Scientist: A tyrosine stands amid the helical site that our antibody Fv faces on its target, the cellobiose-specific phosphotransferase enzyme IIA component from Clostridia.

The target sequence is: MDLERDILNLITYSGEATSLSIEAIEYARNGEFAKAEDCFKEADEKLIMAHKVQTSLMHREAAGESFSMSILLVHAQDHLMNSITTNTLAKEFVKVFSELESLKKKGEA

The starting design is: VH: QITLKESGPTLVKPTQTLTLTCTFSGFSRSIRYVPVSWIRQPPGKALEWLALILEDLVIGNNPSLKSRLTVTKDTSKNQVVLTMTNMDPVDTATYYCARFASNGKFDYWGQGTLVTVSS VL: DIQMTQSPSSLSTSVGDRVTITCRASQGDDEGLAWYQQKPGKAPKLLIYEASTLQSGVASRFSGSGSGTDFTFTISSLQPEDVATYFCQQSFSIPITFGQGTKLEIK

HC and LC mark the binder's heavy and light chains, each numbered sequentially.

Colleague: The structures and outcomes here are all computed rather than measured, so real binding may differ.

Scientist: The first trial is HC S102Y+N103G, in CDR-H3. The serine rests on target Y13 and hydrogen-bonds to target E16, while the asparagine hydrogen-bonds to Y13. Is this a stronger or weaker candidate?

Colleague: Weaker, by prediction. No reliable pose emerges, so contacts cannot tell us which edit is responsible.

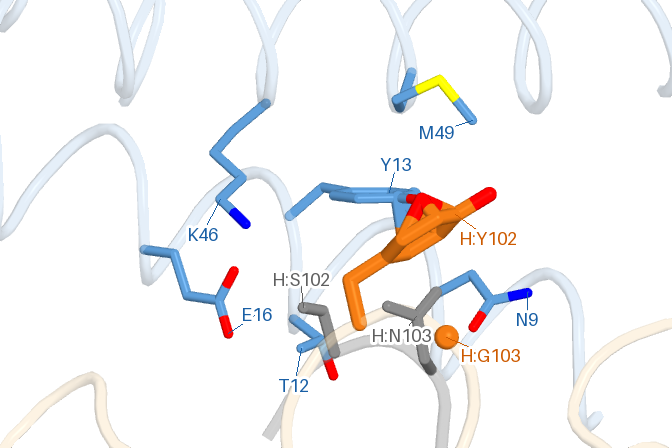
HC S102Y+N103G near target Y13 and E16, with old side chains gray, new ones orange and target residues blue. In every panel, a dashed line is a polar contact in that particular model; the text goes by what most predictions agree on, which may be fewer bonds.

Scientist: LC S93V replaces a CDR-L3 serine that hydrogen-bonds to target D2 and E4. What do you predict for engagement?

Colleague: Probably no change, so the start stays. Valine leans on D2, perhaps offsetting the lost hydrogen bonds, and HC F100 leaves target T12.

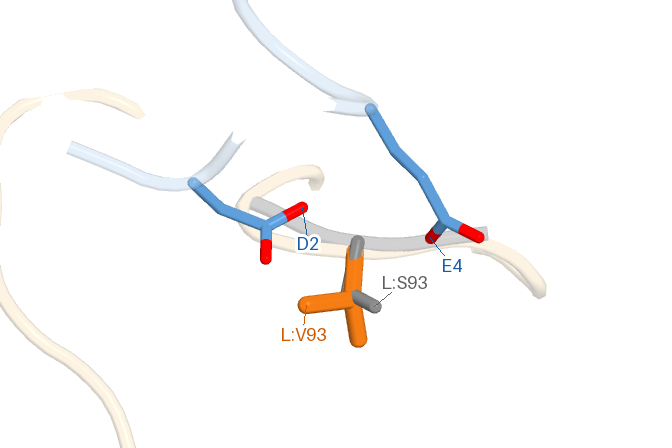
LC S93V beside target D2 and E4.

Scientist: HC N103L replaces the asparagine bonded to target Y13. Does it bind more poorly?

Colleague: No, it is predicted to bind more strongly, and we keep it. Leucine lies against Y13 and gains a backbone hydrogen bond to target N9. The aromatic ring may prefer a nonpolar neighbor.

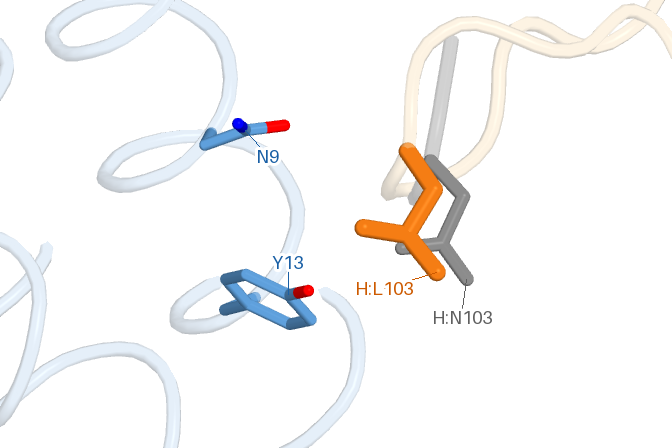
HC N103L beside target N9 and Y13.

Scientist: In CDR-L3, LC I94 touches target E4 and L8, with a backbone hydrogen bond to E4. Is I94Y harmful or helpful?

Colleague: Very harmful in the prediction, which leaves the pose uncertain. The rigid ring may be too bulky here.

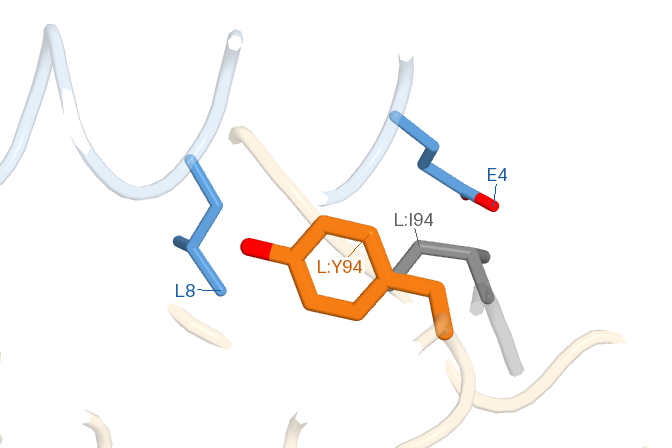
LC I94Y near target E4 and L8.

Scientist: HC I59, in CDR-H2, sits against target L72. Is I59L expected to increase affinity?

Colleague: No change is expected, so isoleucine stays. Leucine also meets L72, which apparently accepts either hydrophobic shape.

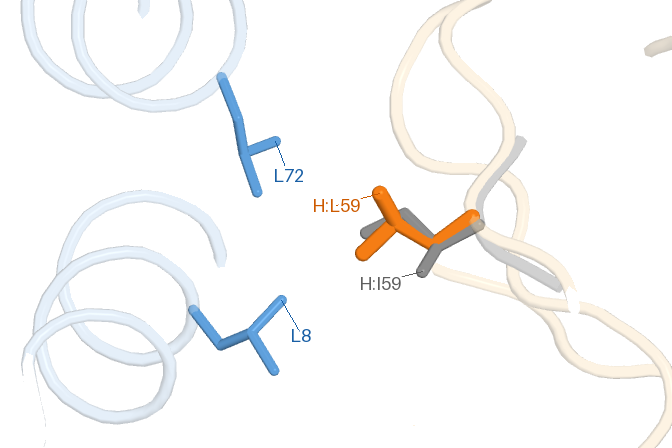
HC I59L beside target L8 and L72.

Scientist: HC S102N + LC I94N changes both the serine contacting target T12, Y13 and E16 and the isoleucine on target E4 and L8. Stronger or weaker?

Colleague: Far weaker as modelled, with no dependable pose. Asparagine could crowd the first site or be too polar for the second, but this trial cannot separate them.

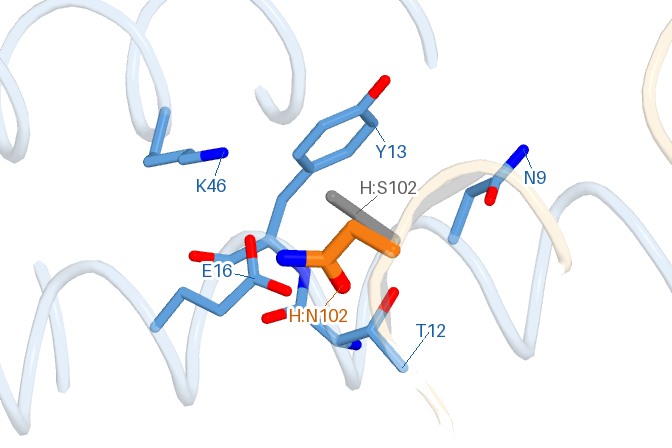
HC S102N laid onto the earlier design's pose, near target T12, Y13 and E16.

Scientist: Consider LC D30S+I94L. The CDR-L1 aspartate forms a salt bridge with target R5, and the isoleucine contacts target E4 and L8. What is the predicted consequence?

Colleague: Probably stronger engagement, and both edits carry forward. Serine only grazes R5, while leucine still meets E4 and L8 but lacks the backbone bond. These contacts don't explain the gain.

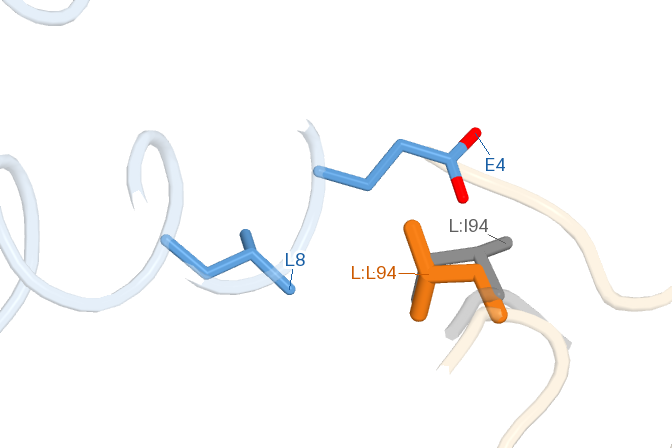
LC I94L beside target E4 and L8.

Scientist: HC Y33T+A101S changes a CDR-H1 tyrosine covering target G15, T18 and H79, and a CDR-H3 alanine skimming target T12 and E16. Is binding poorer than for the best design so far?

Colleague: Yes, that is the prediction. Threonine keeps only H79, and serine stays as peripheral as alanine. Losing the ring's broad coverage is the likelier cause, though it isn't isolated.

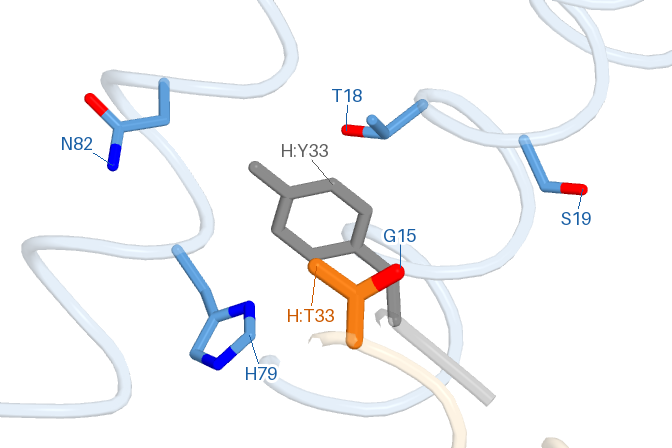
HC Y33T near target G15, T18 and H79.

Scientist: In CDR-H1, HC R29 touches target S19 and forms a salt bridge with target E23. LC L94 meets target E4 and L8. Does HC R29Y + LC L94K harm or help?

Colleague: Neither; it is computed as roughly neutral and isn't kept. Tyrosine meets target I22, lysine pairs with E4, and the pose shifts. Hydrogen bonds to target H75 and T12 appear, but HC Y33 leaves target G15 and T18, and HC K105 nears the like-charged target K46. Gains and losses may cancel.

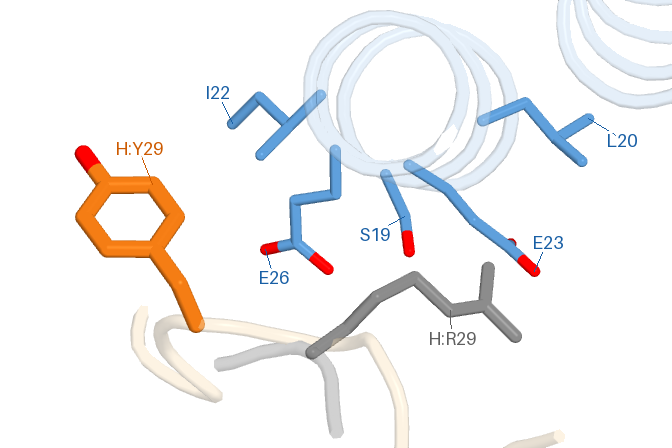
HC R29Y near target S19, I22 and E23.

Scientist: HC L57, in CDR-H2, rests on target H75. Should L57I raise affinity?

Colleague: No change is expected, and leucine stays. Isoleucine, similar in size and chemistry, keeps that contact.

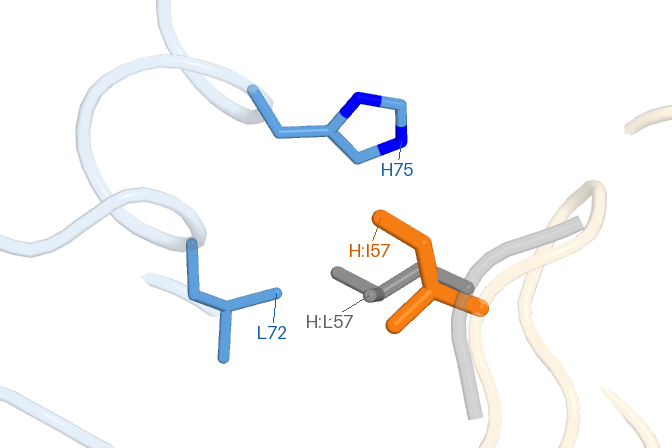
HC L57I beside target L72 and H75.

Scientist: HC S102K replaces the serine that touches target Y13 and bonds to target E16. A stronger or weaker candidate?

Colleague: Much weaker, the prediction suggests, with no trustworthy pose. Lysine's charge might seem suited to glutamate, but its long chain probably doesn't fit.

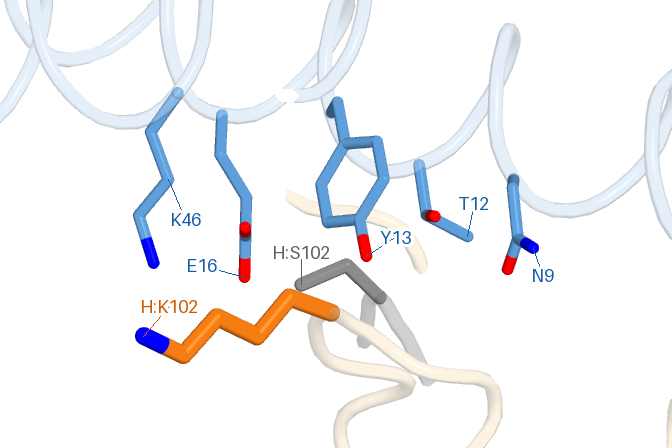
HC S102K near target Y13, E16 and K46.

Scientist: HC V34A+L54H alters a CDR-H1 valine brushing target S19 and a CDR-H2 leucine against target I11. What do you predict?

Colleague: Probably stronger engagement, and both are kept. Alanine makes no steady contact. Histidine retains I11, reaches target H75 and H79, and hydrogen-bonds to H75. HC Y33 gains target I22, while HC R29 loses target S19 and E23. A ring that both packs and bonds may explain the gain, though neither edit is tried alone.

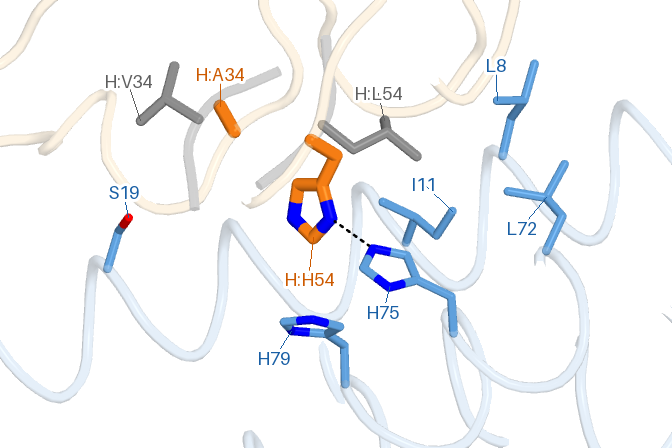
HC V34A+L54H near target I11, S19, H75 and H79.

Scientist: LC I96, in CDR-L3, has no consistent target contact. Does I96F bind more poorly?

Colleague: No, modelled binding is stronger, making this the best design so far. Phenylalanine reaches target L8, plausibly filling a hydrophobic gap that isoleucine leaves open.

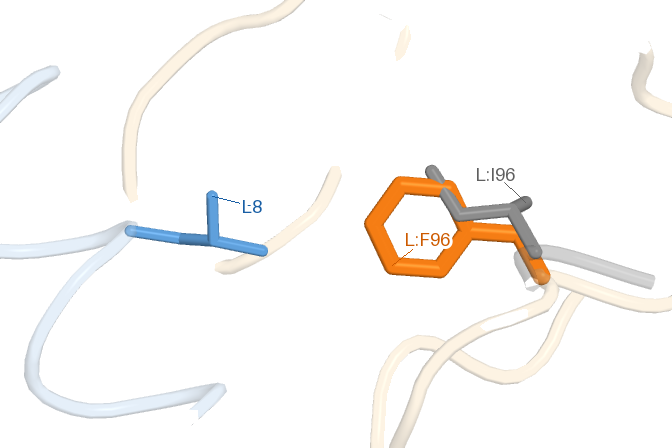
LC I96F beside target L8.

Scientist: HC Y33 now covers target G15, T18, S19 and I22. HC L103 rests on target Y13, with a backbone bond to target N9. Is Y33T+L103I harmful or helpful?

Colleague: Predicted to be very harmful. Threonine hardly reaches G15, and isoleucine keeps Y13 but loses N9. LC E50 and S91 lose their bonds to target R5, despite new HC packing on target L8 and L72. Both trials containing Y33T suggest the ring matters, but neither isolates it.

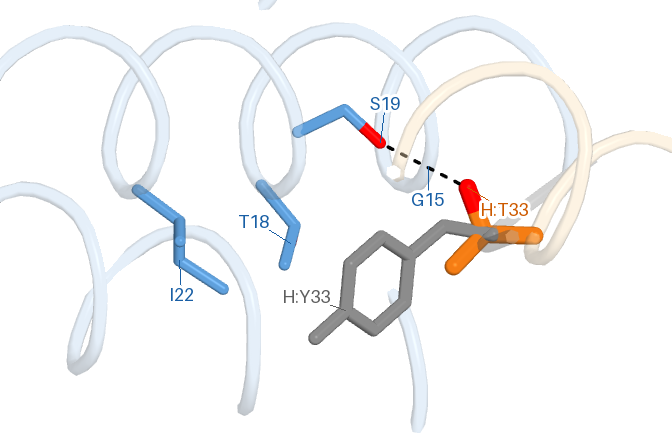
HC Y33T near target G15, T18, S19 and I22.

Scientist: HC F27, in CDR-H1, just brushes target E26. Is F27Y expected to increase affinity?

Colleague: No, a decrease is expected. Tyrosine grazes target S19, which HC Y33 loses, and HC E55 trades packing on target H75 for a hydrogen bond to target H79. These shifts offer no clear cause.

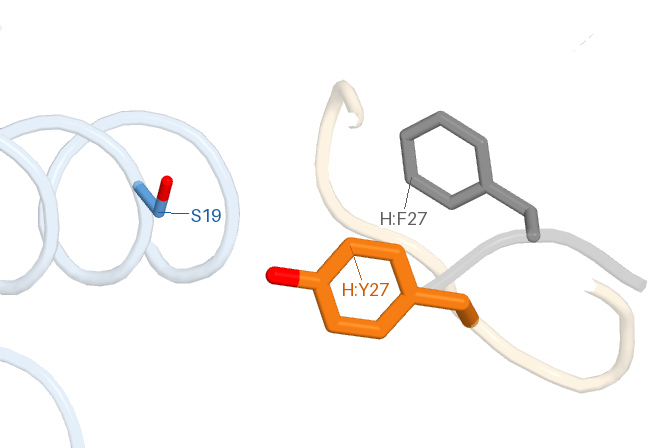
HC F27Y near target S19, with the old binder laid onto the new pose.

Scientist: HC S102Q puts glutamine where serine meets target Y13 and bonds to target E16. Stronger or weaker?

Colleague: Far weaker, by prediction. Glutamine touches Y13, but the E16 bonds vanish. HC L103 also leaves Y13, and LC S91 loses its backbone bond to target R5. As with the other replacements here, extra size probably disrupts serine's close fit.

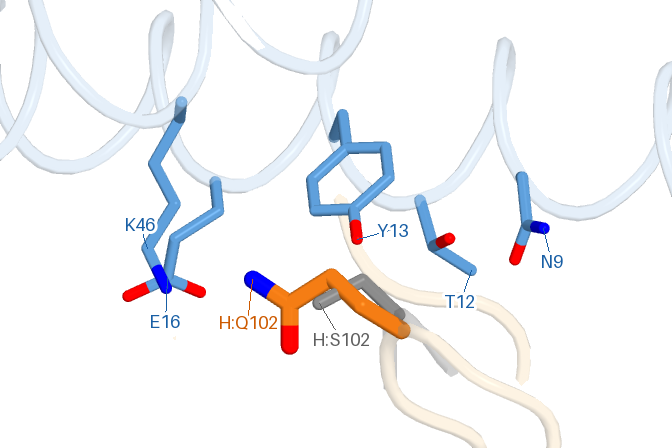
HC S102Q near target Y13 and E16.

Scientist: LC S93 now scarcely reaches target E4. What does S93T do to engagement?

Colleague: Probably nothing, as modelled, so serine stays. Threonine hydrogen-bonds to E4, but this position seems tolerant, as it is with valine.

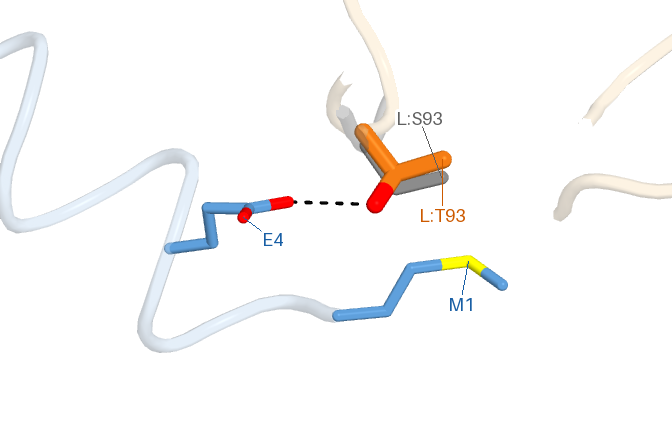
LC S93T beside target M1 and E4.

Scientist: Which design is best overall?

Colleague: The one carrying HC V34A+L54H+N103L and LC D30S+I94L+I96F. It is predicted to be far better than the start, with a confidently modelled interface.

Its sequence is: VH: QITLKESGPTLVKPTQTLTLTCTFSGFSRSIRYAPVSWIRQPPGKALEWLALIHEDLVIGNNPSLKSRLTVTKDTSKNQVVLTMTNMDPVDTATYYCARFASLGKFDYWGQGTLVTVSS VL: DIQMTQSPSSLSTSVGDRVTITCRASQGDSEGLAWYQQKPGKAPKLLIYEASTLQSGVASRFSGSGSGTDFTFTISSLQPEDVATYFCQQSFSLPFTFGQGTKLEIK

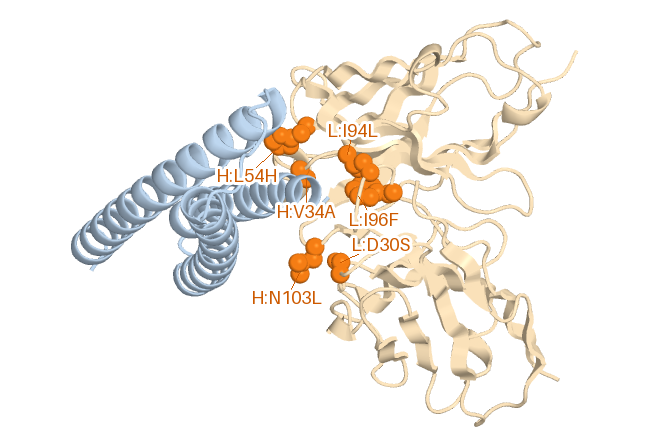
The whole final complex, with the target pale blue, the binder pale orange and side chains that differ from the start as orange spheres.

Scientist: So what does this target want from a binder?

Colleague: In CDR-H3, the predictions favor a small hydrogen-bonding serine at HC 102 for target E16, beside leucine at HC 103 for target Y13. They favor phenylalanine at LC 96 against target L8. From paired edits, and so less certainly, they also favor tyrosine at HC 33 across target G15 to I22, histidine at HC 54 by target H75 and H79, and leucine at LC 94 by target E4. In the final model, salt bridges join LC E50 to target R5 and HC R29 to target E26.

HC 57, HC 59 and LC 93 tolerate similarly sized replacements without gain. The predictions argue against enlarging HC 102, placing tyrosine at LC 94 or HC 27 and, probably, shrinking HC 33.